The surface this nanobody covered was a patch of strands, short helical segments and loops, together with the N-terminal tail, on a GreA/GreB C-terminal domain-containing transcription elongation factor from Burkholderiales. Every structure and every effect of a replacement was computed, and none was measured.

The target sequence was: MTTPSPLPLADAERLLTELDHQRLRRHASSHGALRDLLDNADLLPSPQLPGDVVSMNSEVEVLEPGSGRLQRLTLCYPAEADAEQGRISVLSPVGLSLLGRAVGSQARWQAGQGAVGALHIRALRYQPEAAGDFHR

The starting nanobody was: EVQLVESGGGVVQPGGSLRLSCAASGFVFNIPDMAWYRQAAGIERELIASITFGGTTNYVDSVKGRFTISRDNSENTMYLQMNSLRAEDTGLYYCAREDLLVEDGLYWGQGTLVTVSS

Numbering runs sequentially along each chain, without an antibody scheme. Initially, the binder's CDR1 lay near target Glu64 and Gln71, while CDR3 reached from target Pro6 across Pro93 and Val94 to Leu73. Each mutant was made from, and compared with, the best design so far, called the parent.

V28I+V102Y was predicted to render the binder far less potent at binding the target. In the parent, binder Val28 rested against target Gln71 and made a backbone hydrogen bond to Arg69, while binder Val102 only grazed target Ala83, Ser92 and Pro93. The mutant could not be placed reliably, so neither enlargement could be singled out, and both were dropped.

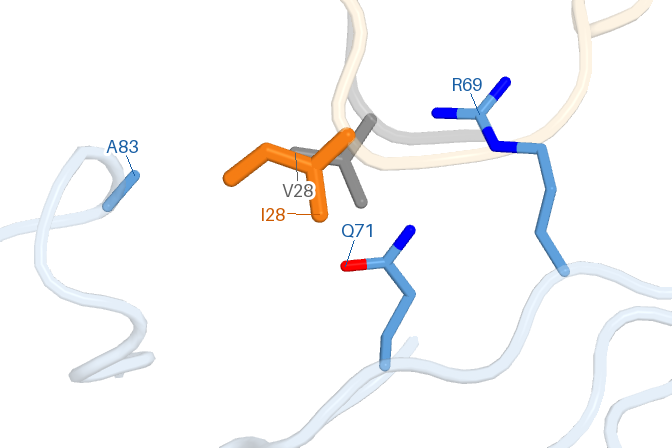
V28I is overlaid on the parent's pose, with the old side chain gray, the new one orange and target Arg69, Gln71 and Ala83 blue. Throughout, dashed lines are the polar contacts of just the one model drawn; the text follows the consensus of the predictions, so the two can differ.

On a computed first look, V28W+F29E seemed to hurt binding badly. Binder Phe29 had lain against target Glu64 and Leu119, so a glutamate there may have brought like charges together, just as its neighbor became much bulkier. No trustworthy complex emerged to test that reading, and the parent stayed.

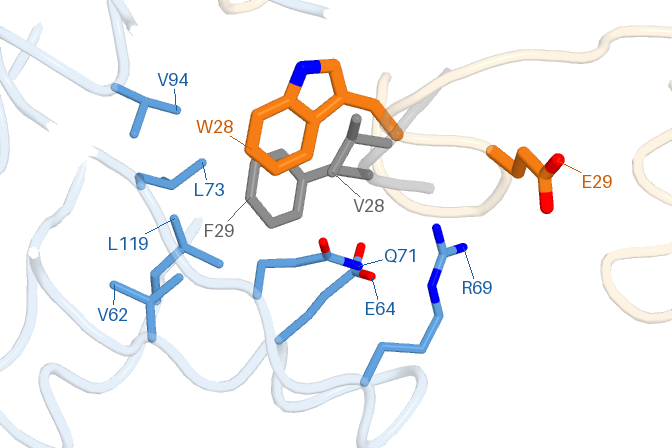
V28W+F29E is overlaid on the parent's pose near target Glu64, Arg69, Gln71 and Leu119.

As far as predicted binding went, F29Y+G55D+E98R was beneficial, and it became the parent. Binder Glu98 had simply leaned on target Pro6; arginine kept that contact and hydrogen-bonded to Ser5 and the backbone of Thr3 and Pro4, as suits a long donor beside an exposed tail. The binder's ring at 29 moved from target Glu64 and Leu119 to Gln71, binder Phe53 picked up Leu119, and binder Asp55 made no lasting contact. The arginine was a plausible contributor, though its effect was not isolated.

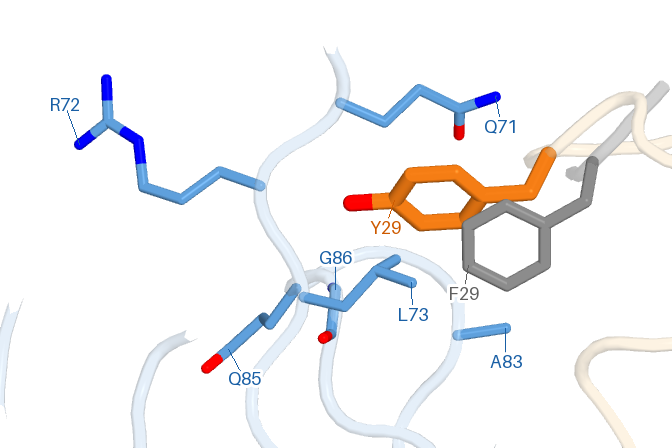
F29Y is shown near target Gln71, Leu73 and Gly86, with the earlier binder overlaid on the new pose.

D33E+L100R greatly weakened modelled affinity for the target. Binder Leu100 had nestled among target Pro6, Pro93 and Trp109, with its backbone hydrogen-bonded to that of Val94, whereas binder Asp33 only brushed the surface. A charge in that nonpolar hollow seemed the likelier problem, but the mutant had no dependable pose and was discarded.

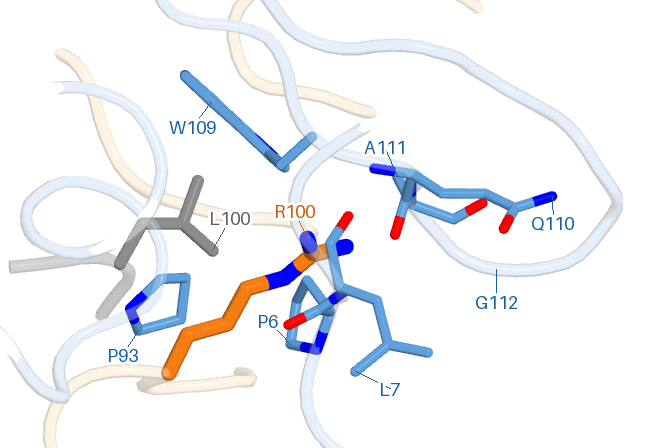
L100R is overlaid on the parent's pose among target Pro6, Pro93, Trp109 and Ala111.

Y29W+L100I+E103M was expected to make the nanobody a much less potent binder than the parent. Binder Tyr29 had touched target Gln71, and binder Glu103 had hydrogen-bonded to target Ser89 beside Leu91. Methionine gave up that carboxylate, and isoleucine put a branch next to the hydrogen-bonded backbone at binder position 100. With the docking uncertain, any of the replacements could have been responsible, and none was kept.

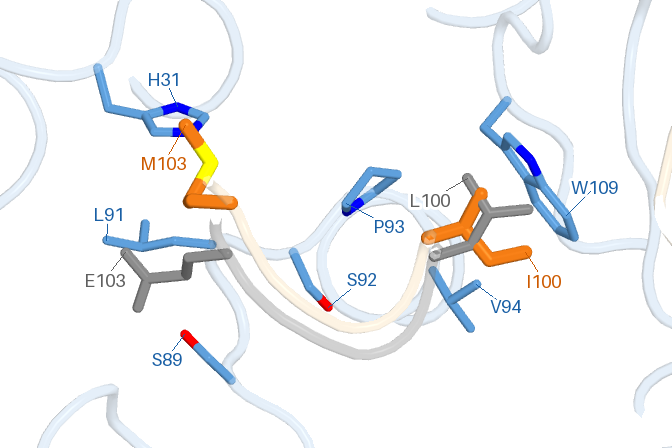
L100I+E103M is shown with target Ser89, Leu91, Pro93, Val94 and Trp109.

V28T+P32S seemed to help computed binding greatly, and both replacements were carried forward. Binder Val28 by then sat against target Ala83 and Glu84, yet threonine only skimmed Glu84, and neither proline nor serine at binder position 32 held a contact. Over in CDR2, Thr52 and Thr56 gained target Ala111 and Ala115, respectively. The local contacts did not explain the gain; a change in CDR1 shape may have let the binder settle differently.

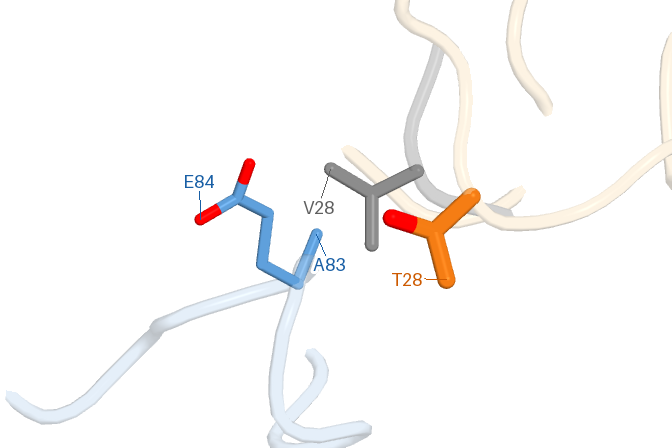
V28T is shown beside target Ala83 and Glu84.

For predicted binding, F53Y+R98Y+L100F was about neutral, so the parent stood. Binder Tyr53 hydrogen-bonded to target Glu64 but lost the phenylalanine's contacts with Trp109 and Leu119, and binder Tyr98 surrendered the arginine's bonds to the tail. Binder Phe100 kept target Pro93, Trp109 and the backbone bond to Val94, trading Pro6 for Ala111. The hollow apparently accepted an aromatic ring, though gains and losses may have cancelled.

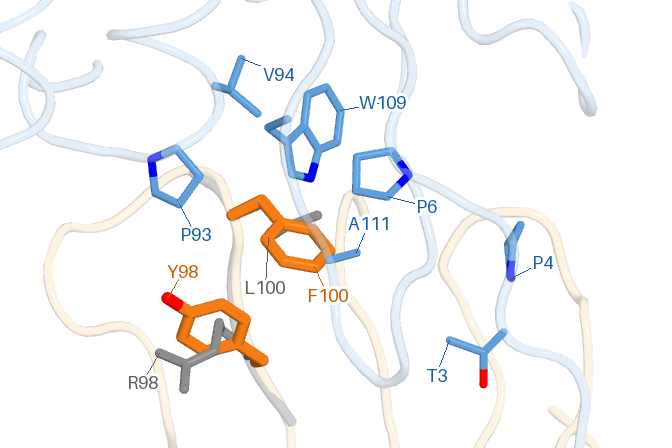
R98Y+L100F is shown with target Thr3, Pro6, Pro93, Val94 and Trp109.

N30E+T52I+F53W sharply lowered the predicted affinity and was set aside. Binder Glu30 formed a salt bridge with target Arg69 where asparagine had no stable partner, and binder Ile52 and Trp53 kept their predecessors' contacts. However, binder Tyr29 came away from target Gln71, Leu73 and Gly86. The new bridge or the bulkier CDR2 may have displaced CDR1 as a whole.

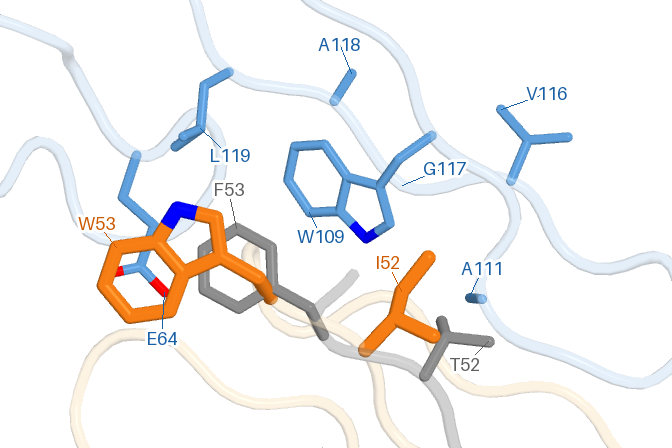
T52I+F53W is shown against target Glu64, Trp109, Ala111 and Leu119.

L100V+L101V+V102W left the binder, by prediction, far less potent than the parent. Binder Leu101 had fitted against target Leu73, Ile88 and Val94, next to the hollow occupied by binder Leu100. Valines probably fell short of both nonpolar surfaces, and tryptophan may have crowded binder position 102. No convincing arrangement was found, and the parent was retained.

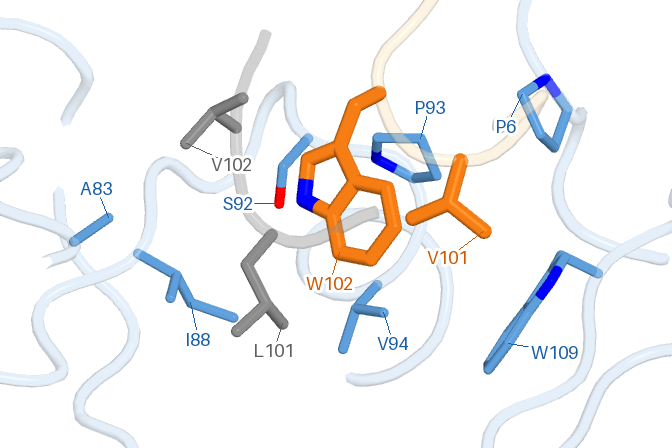
L101V+V102W is overlaid on the parent's pose near target Ala83, Ile88, Ser92 and Val94.

The reversion Y29F appeared to hurt modelled binding and was not kept. Phenylalanine touched target Gln71, Leu73 and Gly86 just as tyrosine had, so the ring's own contacts offered no explanation. Elsewhere, binder Ile31 lost target Leu119 and CDR2 lost target Ala111 and Ala115, although binder Asp33 gained a hydrogen bond to target Trp109. This suggested a shift in how the binder sat.

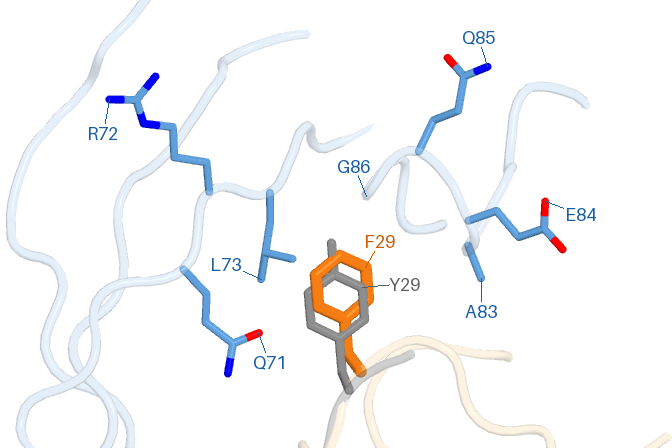
Y29F is shown with target Gln71, Leu73, Glu84 and Gly86.

Where computed binding was concerned, Y29W+I31R+R98H was strongly detrimental. Binder Ile31 had made a nonpolar contact with target Leu119, which arginine would suit poorly, and histidine probably lacked binder Arg98's reach toward the target's tail. The larger ring at binder position 29 was another suspect. Without a credible pose these remained guesses, and the parent was unchanged.

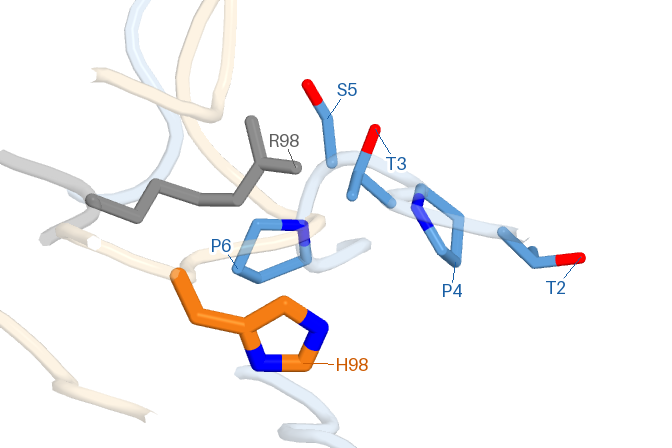
R98H is overlaid on the parent's pose beside the target's tail, from Thr2 to Pro6.

E103D weakened the expected affinity, so glutamate stayed. Binder Asp103 still lay against target Leu91 but no longer touched or hydrogen-bonded to Ser89, and binder Ile31 lost target Leu119. Since the charge was the same, the shorter reach of aspartate was the likely cause.

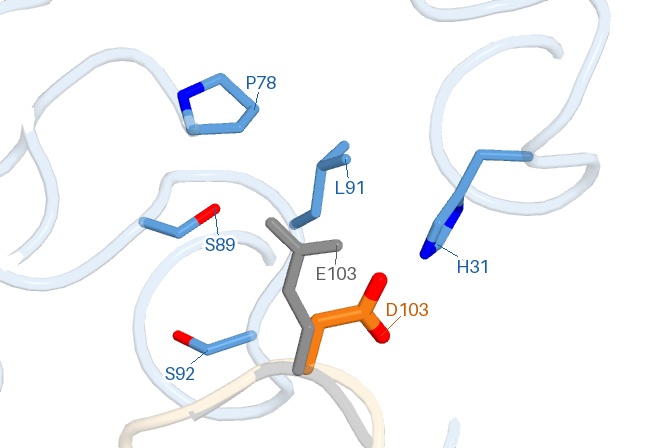
E103D is shown with target His31, Ser89, Leu91 and Ser92.

Y29G was predicted to leave the binder about as potent as the parent, which was retained. Glycine gave up the tyrosine's contacts with target Gln71, Leu73 and Gly86, and nothing replaced them. The ring therefore seemed dispensable, and the contacts did not reveal why removing it cost less than removing only its hydroxyl.

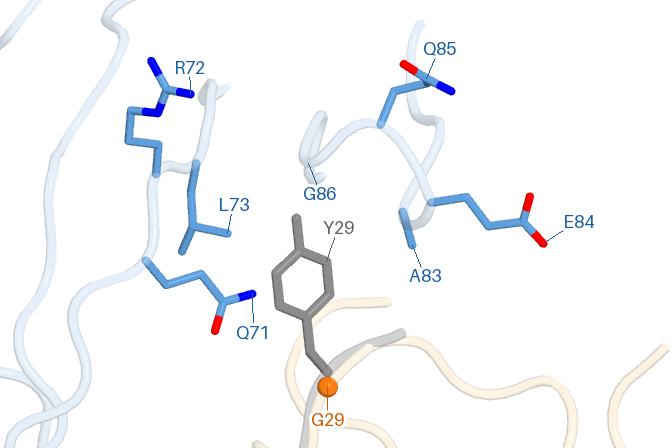
Y29G is shown near target Gln71, Leu73 and Gly86.

I31H+R98L+V102L looked very harmful to predicted binding and was dropped. Leucine could not supply the side-chain hydrogen bonds that binder Arg98 made to the target's tail, histidine put a polar ring where binder Ile31 met target Leu119, and the lightly engaged binder Val102 grew larger. The complex was too uncertain to apportion the loss.

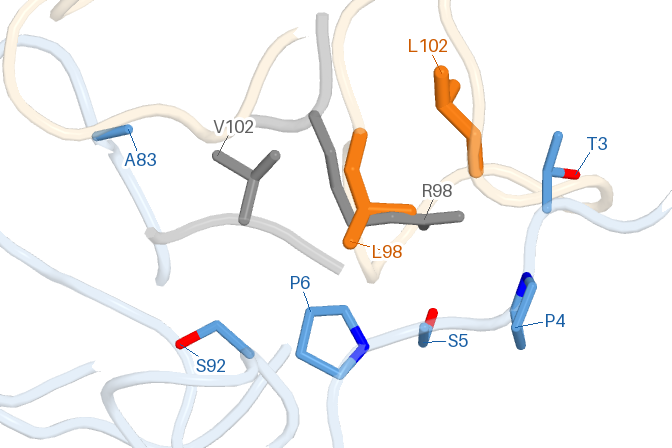
R98L+V102L is overlaid on the parent's pose near target Thr3, Ser5, Pro6, Ala83 and Ser92.

In terms of modelled binding, M34E was beneficial, and it was carried forward. Neither methionine nor glutamate at this CDR1 position made a persistent contact with the target. Binder Thr28, however, now rested on target Glu84 and hydrogen-bonded to its backbone, and the binder's framework Trp108 reached target Thr2. The effect was presumably indirect, perhaps through the set of the loop.

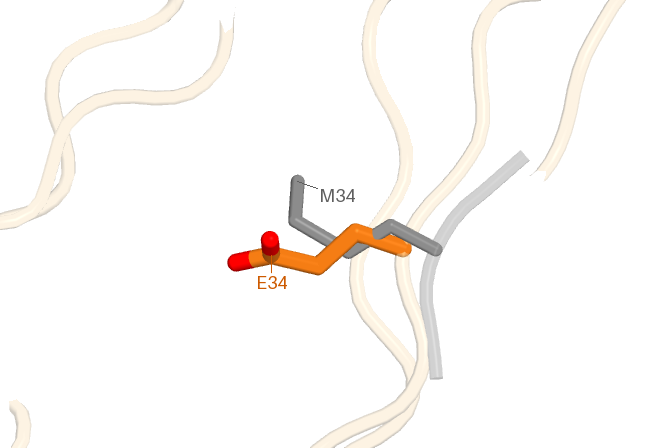
M34E is shown with no target residue close enough to be drawn.

That mutant was the best design overall, carrying V28T+F29Y+P32S+M34E+G55D+E98R. It had a confidently modelled interface and was predicted to bind far better than the start.

Its sequence was: EVQLVESGGGVVQPGGSLRLSCAASGFTYNISDEAWYRQAAGIERELIASITFGDTTNYVDSVKGRFTISRDNSENTMYLQMNSLRAEDTGLYYCARRDLLVEDGLYWGQGTLVTVSS

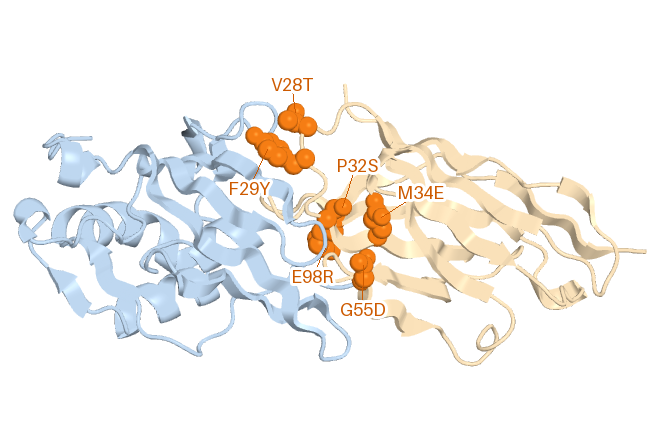
The whole final complex is shown with the target pale blue, the binder pale orange and the side chains that differ from the start as orange spheres.

The predictions favored an interface carried by nonpolar CDR3 side chains: Leu100 among target Pro6, Pro93 and Trp109, with its backbone bonded to Val94, and binder Leu101 against target Leu73, Ile88 and Val94. Phenylalanine was tolerated at 100 in one combination. On the flanks they favored binder Arg98 along the target's tail, although tyrosine passed in that same combination, and the longer acid, Glu103, beside target Leu91. Binder Ile31 and Phe53 provided nonpolar cover for target Leu119.

In CDR1, the predictions preferred the small polar pair Thr28 and Ser32, along with Glu34, and either tyrosine or glycine over phenylalanine at 29. The binder changes to avoid, with the caution that each was seen only alongside other replacements, were charged or beta-branched residues at 100, a shorter side chain at 101, larger ones at 28 or 102, tryptophan at 29, and arginine or histidine at 31.